The target is an IPExxxVDY family protein from Bacteroidota: MRAKPKIRRVQLQISQNNESVLLGIVSAEPHYRLSLVLNKELKISLKNSSPVTITTGTGDEMTFSRFSDSSESHNLEYDLTSNRSGKNHLVRKLKNIDYFFRIHDPDNEINIDQAVSALRESECITAVFNIDPDSLKDKNLFHLIH

The starting design is an 84-residue minibinder: QKSKYEKIYKKVTKDLPKLLKKSKSEKAAKAVDSFQKILKAFFENDLSSPKSVKDFLDSLKKANRKRGRQLDTFIAALKAFLQQ

Structure prediction before any mutation:
């Protein structure tokens, strides 16, 4: 019987997660308006895409709208997901965060600090927080970091 | 750690409107609203990591700068307390 060194698969997944940044945005703007602000400020092209769907333990479905930008010529991915669906929240521990903005930048092309600073200068954005998904231990965060 | 921040939150929430109401300007009213939203996001959402403290303070500084930097002393005091 030989010890299996297959634990490396778990380590590779952890390394890949370091290439994504999750930002919490506080903004009173409707989702579509905020997406236009982000497109202008970051020179990106967020468009309406598949919502995030959560099935509760009782079988009820909740859907949270999402805008996305994926470039065929680059590995950059952006997602802007609402934390609200009516009175429900995608991440209940973060009920005062209005939107989640995910930046997947495996080639390290984006200066995150500079992007965050630019977003904070917008009149439409009240606050931007870097969210550590591991520290919150919320299962619904899984839907945001893919 | 949460009880430490809860004491600050209650005091700041009580005192902030009084500080800005003295100016009676529309700029001051928008500053109060922005600060209260930033305070709620940080203190009510269990964002206690060092990165979140930096994000909180940076958001307050930018909101304060947009409103004529009327709260420089307040932000400096809050920063000193949060870094203890």
């Amino acid at each position: 019987m030989r010890a299996k060194p297959k634990i490396r698969r778990v380590q590779l997944q952890i390394s890949q997660n370091n290439e994504s940044v999750l930002l919490g945005i506080v903004s009173a703007e409707p989702h579509y308006r905020l997406s236009l602000v982000l497109n202008k400020e970051l020179k990106i092209s967020l468009k309406n895409s598949s919502p995030v769907t959560i099935t509760t333990g009782t079988g009820d479905e909740m859907t949270f709208s999402r805008f996305s930008d994926s470039s065929e010529s680059h590995n950059l991915e952006y997602d802007l997901t609402s934390n609200r669906s009516g009175k429900n929240h995608l991440v209940r521990k973060l009920k005062n965060i209005d939107y989640f903005f995910r930046i997947h930048d495996p080639d390290n092309e984006i200066n995150i600090d500079q992007a965050v600073s630019a977003l904070r200068e917008s009149e439409c954005i009240t606050a931007v927080f870097n969210i550590d998904p591991d520290s919150l231990k919320d299962k619904n965060l899984f839907h945001l970091i893919h | 750690q949460k009880s430490k921040y809860e004491k600050i939150y209650k005091k700041v929430t009580k005192d902030l409107p009084k500080l800005l109401k003295k100016s009676k300007s529309e700029k001051a009213a928008k500053a109060v609203d922005s600060f209260q939203k930033i305070l709620k996001a940080f203190f009510e959402n269990d964002l206690s990591s060092p990165k979140s403290v930096k994000d909180f303070l940076d958001s307050l500084k930018k909101a304060n700068r947009k409103r004529g930097r009327q709260l420089d002393t307040f932000i400096a005091a809050l920063k000193a307390f949060l870094q203890q």

The site combines a target strand running through Thr126, Ala127, Phe129 and Asn130, the charged helical residues Arg120 and Glu121, and a loop around Leu94 and Asn96. The binder meets it with helix 2, helix 3 and their connecting loop. All structures and outcomes here are computed rather than measured. Each mutant is compared with the parent sequence, the best design up to that point.

## Mutant 1: S52K

Binder Ser52, in helix 3, grazes target Phe129 and Asn130. S52K probably impairs binding severely. No reliable complex emerges, suggesting too little room for a long, charged side chain.

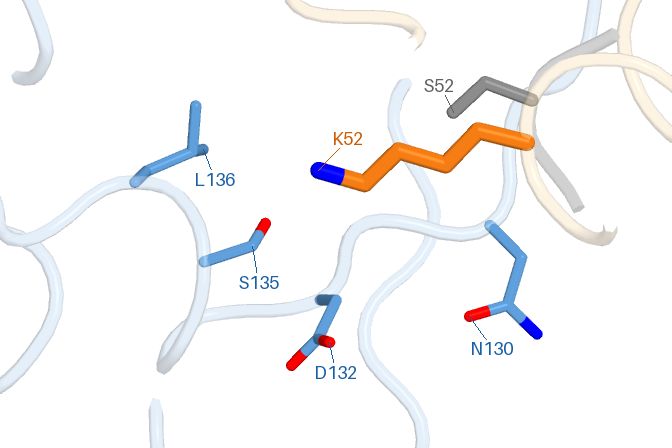
S52K overlaid on the parent pose near target Asn130 and Asp132, with the old side chain gray, the new one orange and target residues blue. These views use one predicted model apiece and draw its polar contacts as dashes; only those that persist from model to model count as bonds in the text.

## Mutant 2: N45A

Binder loop residue Asn45 contacts target Leu94 and Asn96 and hydrogen-bonds to the backbone of Lys95 and Asn96. Following N45A, predicted binding is greatly reduced. The binder's placement becomes uncertain; alanine cannot make those side-chain bonds and may also alter the loop's shape.

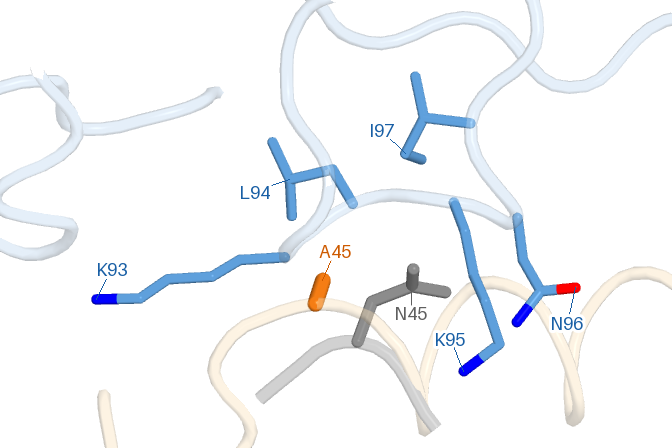
N45A overlaid on the parent pose beside target Leu94, Lys95 and Asn96.

## Mutant 3: S3A+S59N

Binder Ser3, in helix 1, lies outside the interface, while Ser59, in helix 3, hydrogen-bonds to target Arg120 and touches Ala127. Modelled engagement improves greatly, and this mutant becomes the parent sequence. Asn59 keeps both contacts and adds a hydrogen bond to the target's Val128 backbone. Elsewhere, binder Arg67 gains a salt bridge to target Glu123. The amide's longer reach is the likely cause, although S59N is not tested alone.

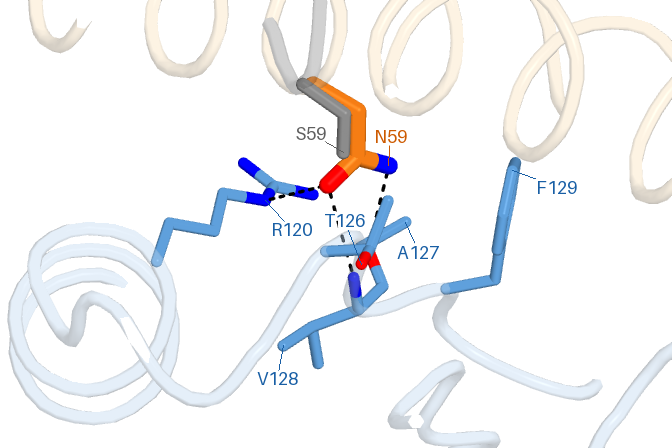
S59N with target Arg120, Ala127 and Val128.

## Mutant 4: N59E

Binder Asn59 links target Arg120, Ala127 and Val128. Introducing N59E sharply lowers predicted affinity. Glu59 still reaches all three and forms a salt bridge with Arg120, so its own contacts do not explain the drop. Binder Ile38 loses target Thr126, hinting that the longer side chain shifts the fit.

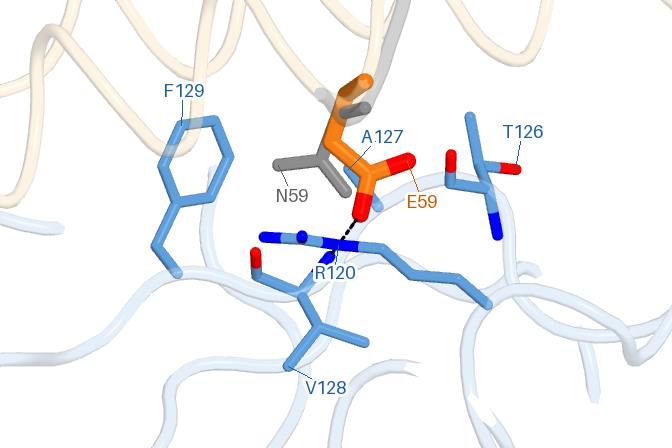
N59E with target Arg120, Ala127 and Val128.

## Mutant 5: F42W+K62N

Binder Phe42, in helix 2, rests against target Phe129; Lys62, in helix 3, lies along Arg120 and forms a salt bridge with Glu121. F42W+K62N probably makes little difference to binding and is not retained. Trp42 preserves the aromatic contact, while Asn62 touches only Arg120. The salt bridge appears dispensable, unless tryptophan offsets its loss.

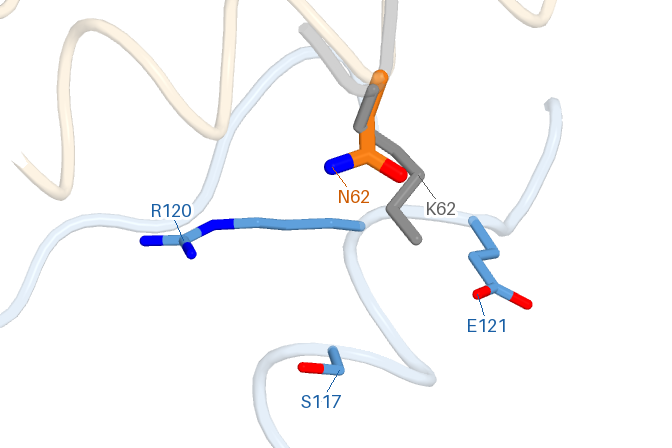
K62N with target Ser117, Arg120 and Glu121.

## Mutant 6: E44D+K66E

Binder loop residue Glu44 brushes target Asn96, and Lys66, in helix 3, hydrogen-bonds to the backbone of Arg120, Ser122 and Ile125. Following E44D+K66E, computed binding is reduced. Asp44 remains marginal, Glu66 makes no lasting contact, and the salt bridges to target Glu121 and Glu123 disappear. Charge reversal at 66 is the likelier cause, since a carboxylate cannot donate hydrogen bonds to backbone carbonyls.

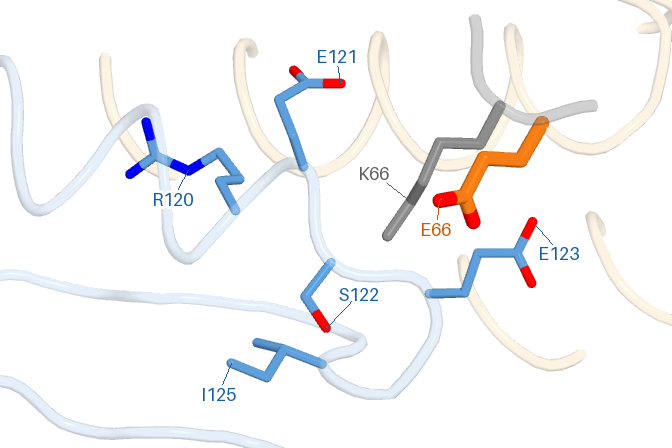
K66E with target Arg120, Ser122 and Ile125.

## Mutant 7: K51P

Binder Lys51, early in helix 3, has no persistent target contact in this parent sequence. Modelled engagement falls with K51P. Pro51 makes no contact either, but binder Leu47 loses target Leu94, so proline may distort the preceding loop.

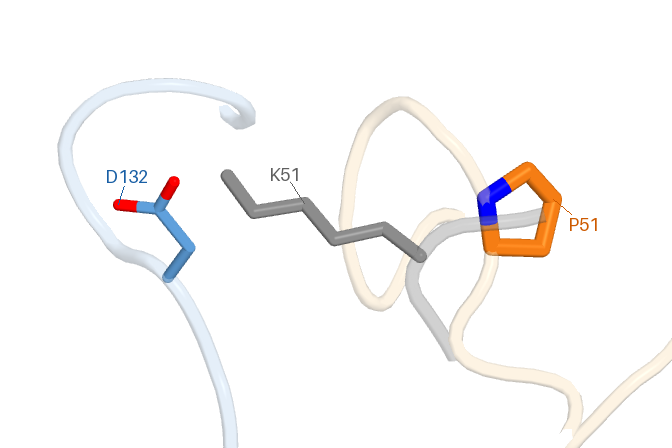
K51P with target Asp132.

## Mutant 8: L20E+N45A+K51Q+R67H

Binder Leu20, in helix 1, and Lys51 make no regular target contact. Asn45 bonds to the target's Lys95 and Asn96 backbone, and Arg67, in helix 3, pairs with Glu123. Introducing these edits lowers predicted affinity. Ala45 only skims target Leu94 and Leu136, and the other new residues stay clear of the target. Binder Glu44 takes over the backbone bonds, but the Glu123 salt bridge is gone. No single edit can be blamed.

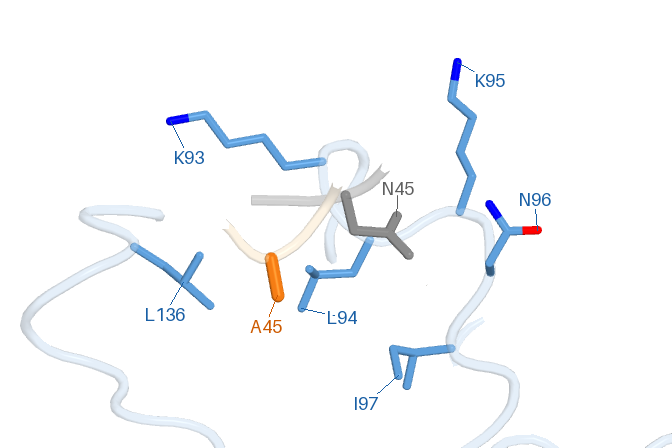
N45A with target Leu94, Lys95, Asn96 and Leu136.

## Mutant 9: S34Q+N45L+D55E+K62Y

Binder Ser34, in helix 2, grazes target Thr126, while Asn45 holds the target loop and Lys62 pairs with Glu121. Asp55, in helix 3, forms a salt bridge with target Arg120 and bonds to the Asn130 backbone. The combination probably leaves binding about the same and is not retained.

Gln34 contacts Thr126, Glu55 preserves both polar links, and Tyr62 lies against Arg120 and Glu121. Leu45 meets target Leu94, Phe129 and Ile131, but binder Leu47 loses Leu94 and Phe129, suggesting that one leucine merely replaces the other.

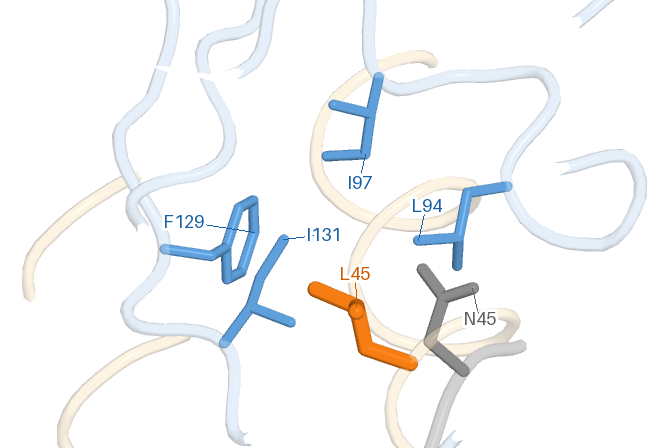
N45L, with the old binder overlaid on the new pose, near target Leu94, Phe129 and Ile131.

## Mutant 10: I38L

Binder Ile38, in helix 2, sits against target Thr126. Following I38L, predicted binding is greatly reduced. Leu38 contacts Phe129 instead. The two residues are isomers, so isoleucine's branching close to the backbone probably matters for fitting this strand.

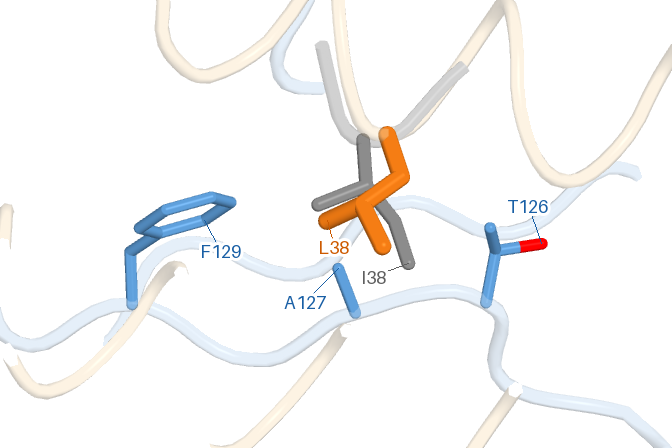
I38L with target Thr126, Ala127 and Phe129.

## Mutant 11: N45G

Binder Asn45 contacts target Leu94 and bonds to the Lys95 and Asn96 backbone. Modelled engagement improves with N45G, which enters the parent sequence. Gly45 only brushes target Lys93, so direct contacts do not explain the gain. Glycine, and to a lesser degree asparagine, can adopt backbone angles unfavorable to alanine and leucine. The loop may prefer such a turn, with extra packing or accompanying edits compensating in the leucine mutant.

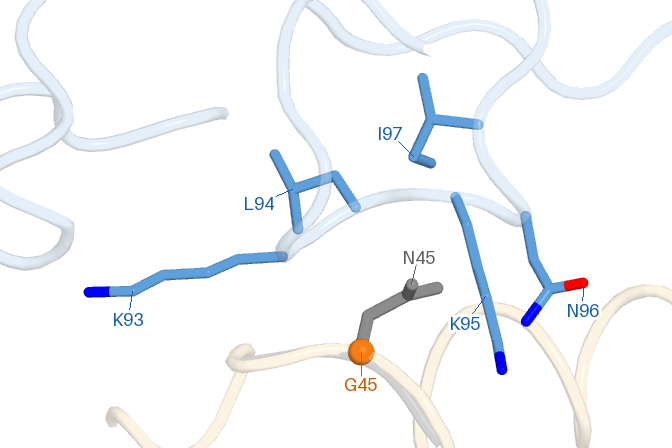
N45G with target Lys93, Leu94 and Asn96.

## Mutant 12: F56L

Binder Phe56, in helix 3, has only glancing contact with target Phe129. Introducing F56L sharply lowers predicted affinity. No dependable pose remains. So slight a contact hardly explains this; the ring may instead support the binder's own helix packing.

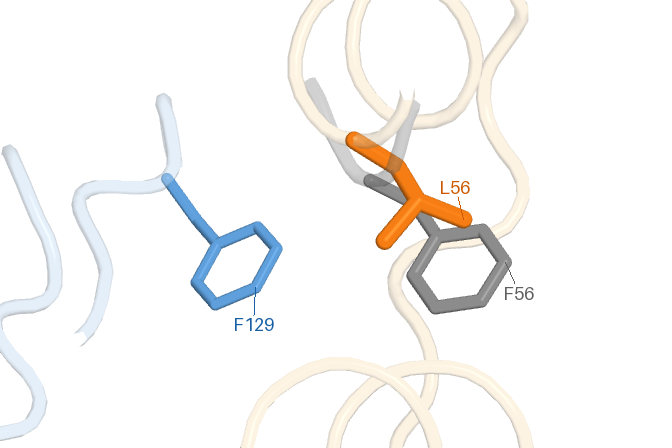
F56L with target Phe129.

## Mutant 13: I38A+D46Y+D58G+K62G

Binder Ile38 now covers target Thr126 and Ala127, and loop residue Asp46 contacts Lys93 and Leu136. In helix 3, Asp58 pairs with target Arg120, while Lys62 engages Ser117, Arg120 and Glu121. Together the edits probably impair binding severely. The complex is no longer predicted with confidence. Lost strand packing, lost salt bridges and two helix-weakening glycines could all contribute.

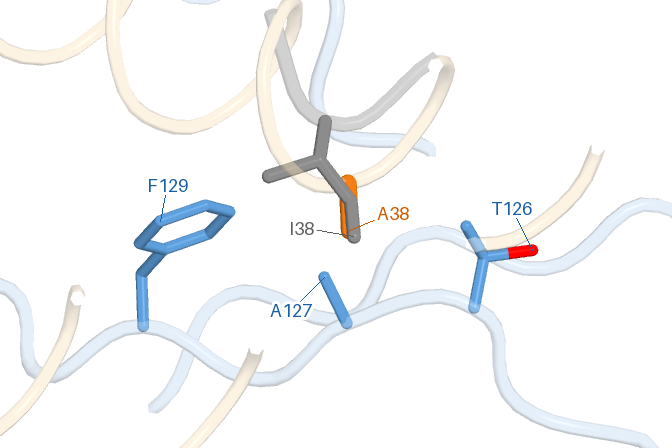
I38A with target Thr126, Ala127 and Phe129.

## Mutant 14: K27D+A29K+D46G+V53Q

Binder Lys27 and Ala29, in helix 2, and Val53, in helix 3, have no sustained target contact. Asp46 touches target Lys93 and Leu136 and shares a backbone hydrogen bond with Lys93. Following these edits, predicted binding is enhanced, and all four are carried forward.

Gly46 keeps the backbone bond, and the other three remain outside the interface. Binder Leu47 gains target Ile97, and the Glu44 backbone bonds to Asn96. A second glycine may let the loop settle better, though its contribution is not isolated.

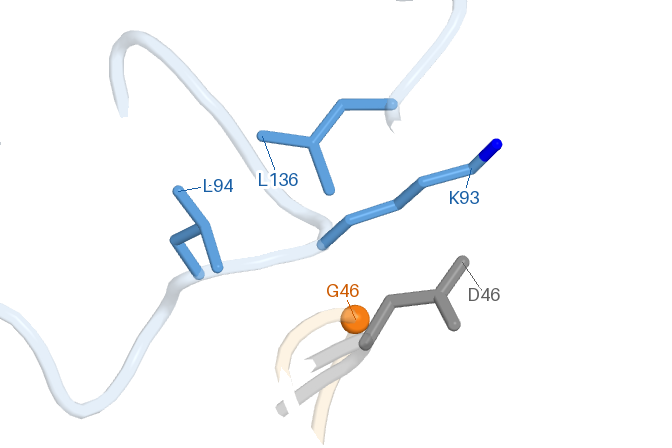
D46G with target Lys93, Leu94 and Leu136.

## Mutant 15: A41H+K51N+N59M+K66Q

Binder Ala41, in helix 2, lies against target Phe129, and Lys51 now pairs with Asp132. Asn59 bonds to target Arg120 and Val128, and Lys66 to the backbone of Arg120, Ser122 and Ile125. Modelled engagement falls steeply with these edits. No convincing arrangement emerges. Histidine may crowd Phe129 while the other edits weaken polar anchors, but their effects cannot be separated.

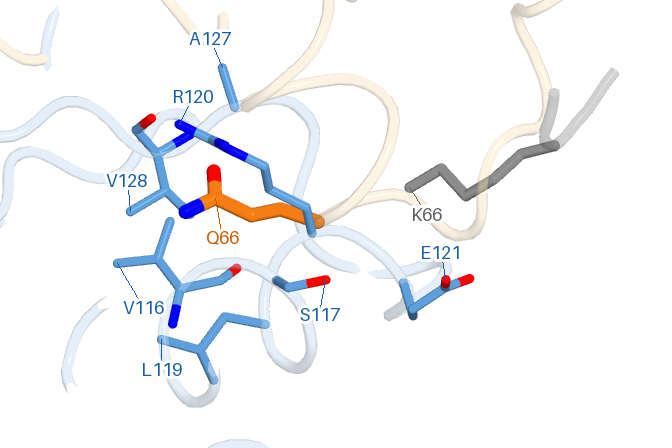
K66Q overlaid on the parent pose near target Leu119, Arg120 and Glu121.

## Mutant 16: D55H

Binder Asp55 pairs with target Arg120, touches Phe129 and bonds to the Asn130 backbone. Introducing D55H greatly lowers predicted affinity. The binder has no well-defined placement. Since glutamate preserved these links in mutant 9, the position probably needs a carboxylate.

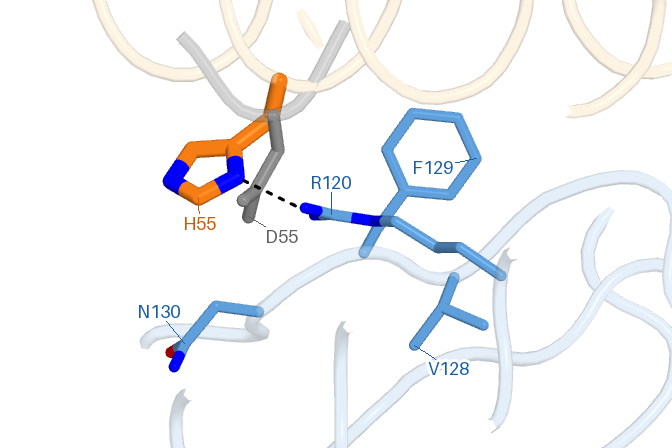
D55H with target Arg120, Phe129 and Asn130.

## Final design

The best design is mutant 14, carrying S3A+K27D+A29K+N45G+D46G+V53Q+S59N relative to the start: QKAKYEKIYKKVTKDLPKLLKKSKSEDAKKAVDSFQKILKAFFEGGLSSPKSQKDFLDNLKKANRKRGRQLDTFIAALKAFLQQ

Its interface is modelled with confidence, and it is predicted to bind far better than the starting design.

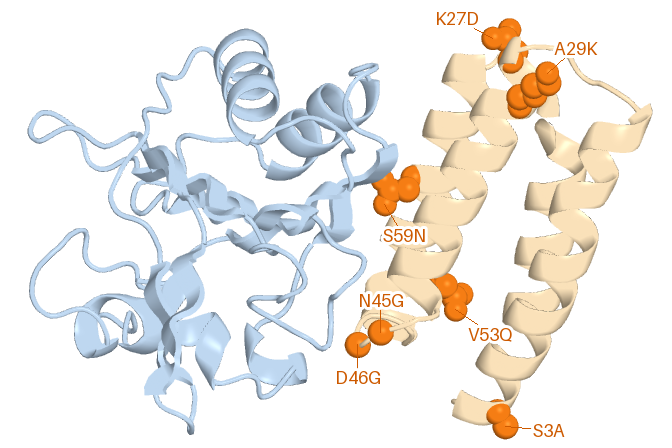
The final complex, with the target pale blue, the binder pale orange and side chains differing from the start as orange spheres.

The predictions favor a close hydrophobic fit along the target strand: binder Ile38 on Thr126 and Ala127, Ala41 and an aromatic residue at 42 on Phe129, and Leu47 among Leu94, Ile97, Phe129 and Ile131. Beside the target's Lys93 loop, they favor glycine at binder position 45 and possibly 46.

On helix 3, they favor an acid at 55 for target Arg120 and Asn130, asparagine at 59 for Arg120 and the Val128 backbone, and lysine at 66 for the backbone around Ser122. Binder Lys51, Lys62 and Arg67 add salt bridges to target Asp132, Glu121 and Glu123, with position 62 apparently tolerant of change.

The predictions disfavor leucine at binder positions 38 and 56, alanine at 45, proline at 51, lysine at 52, histidine at 55, glutamate at 59 and, less certainly, glutamate at 66.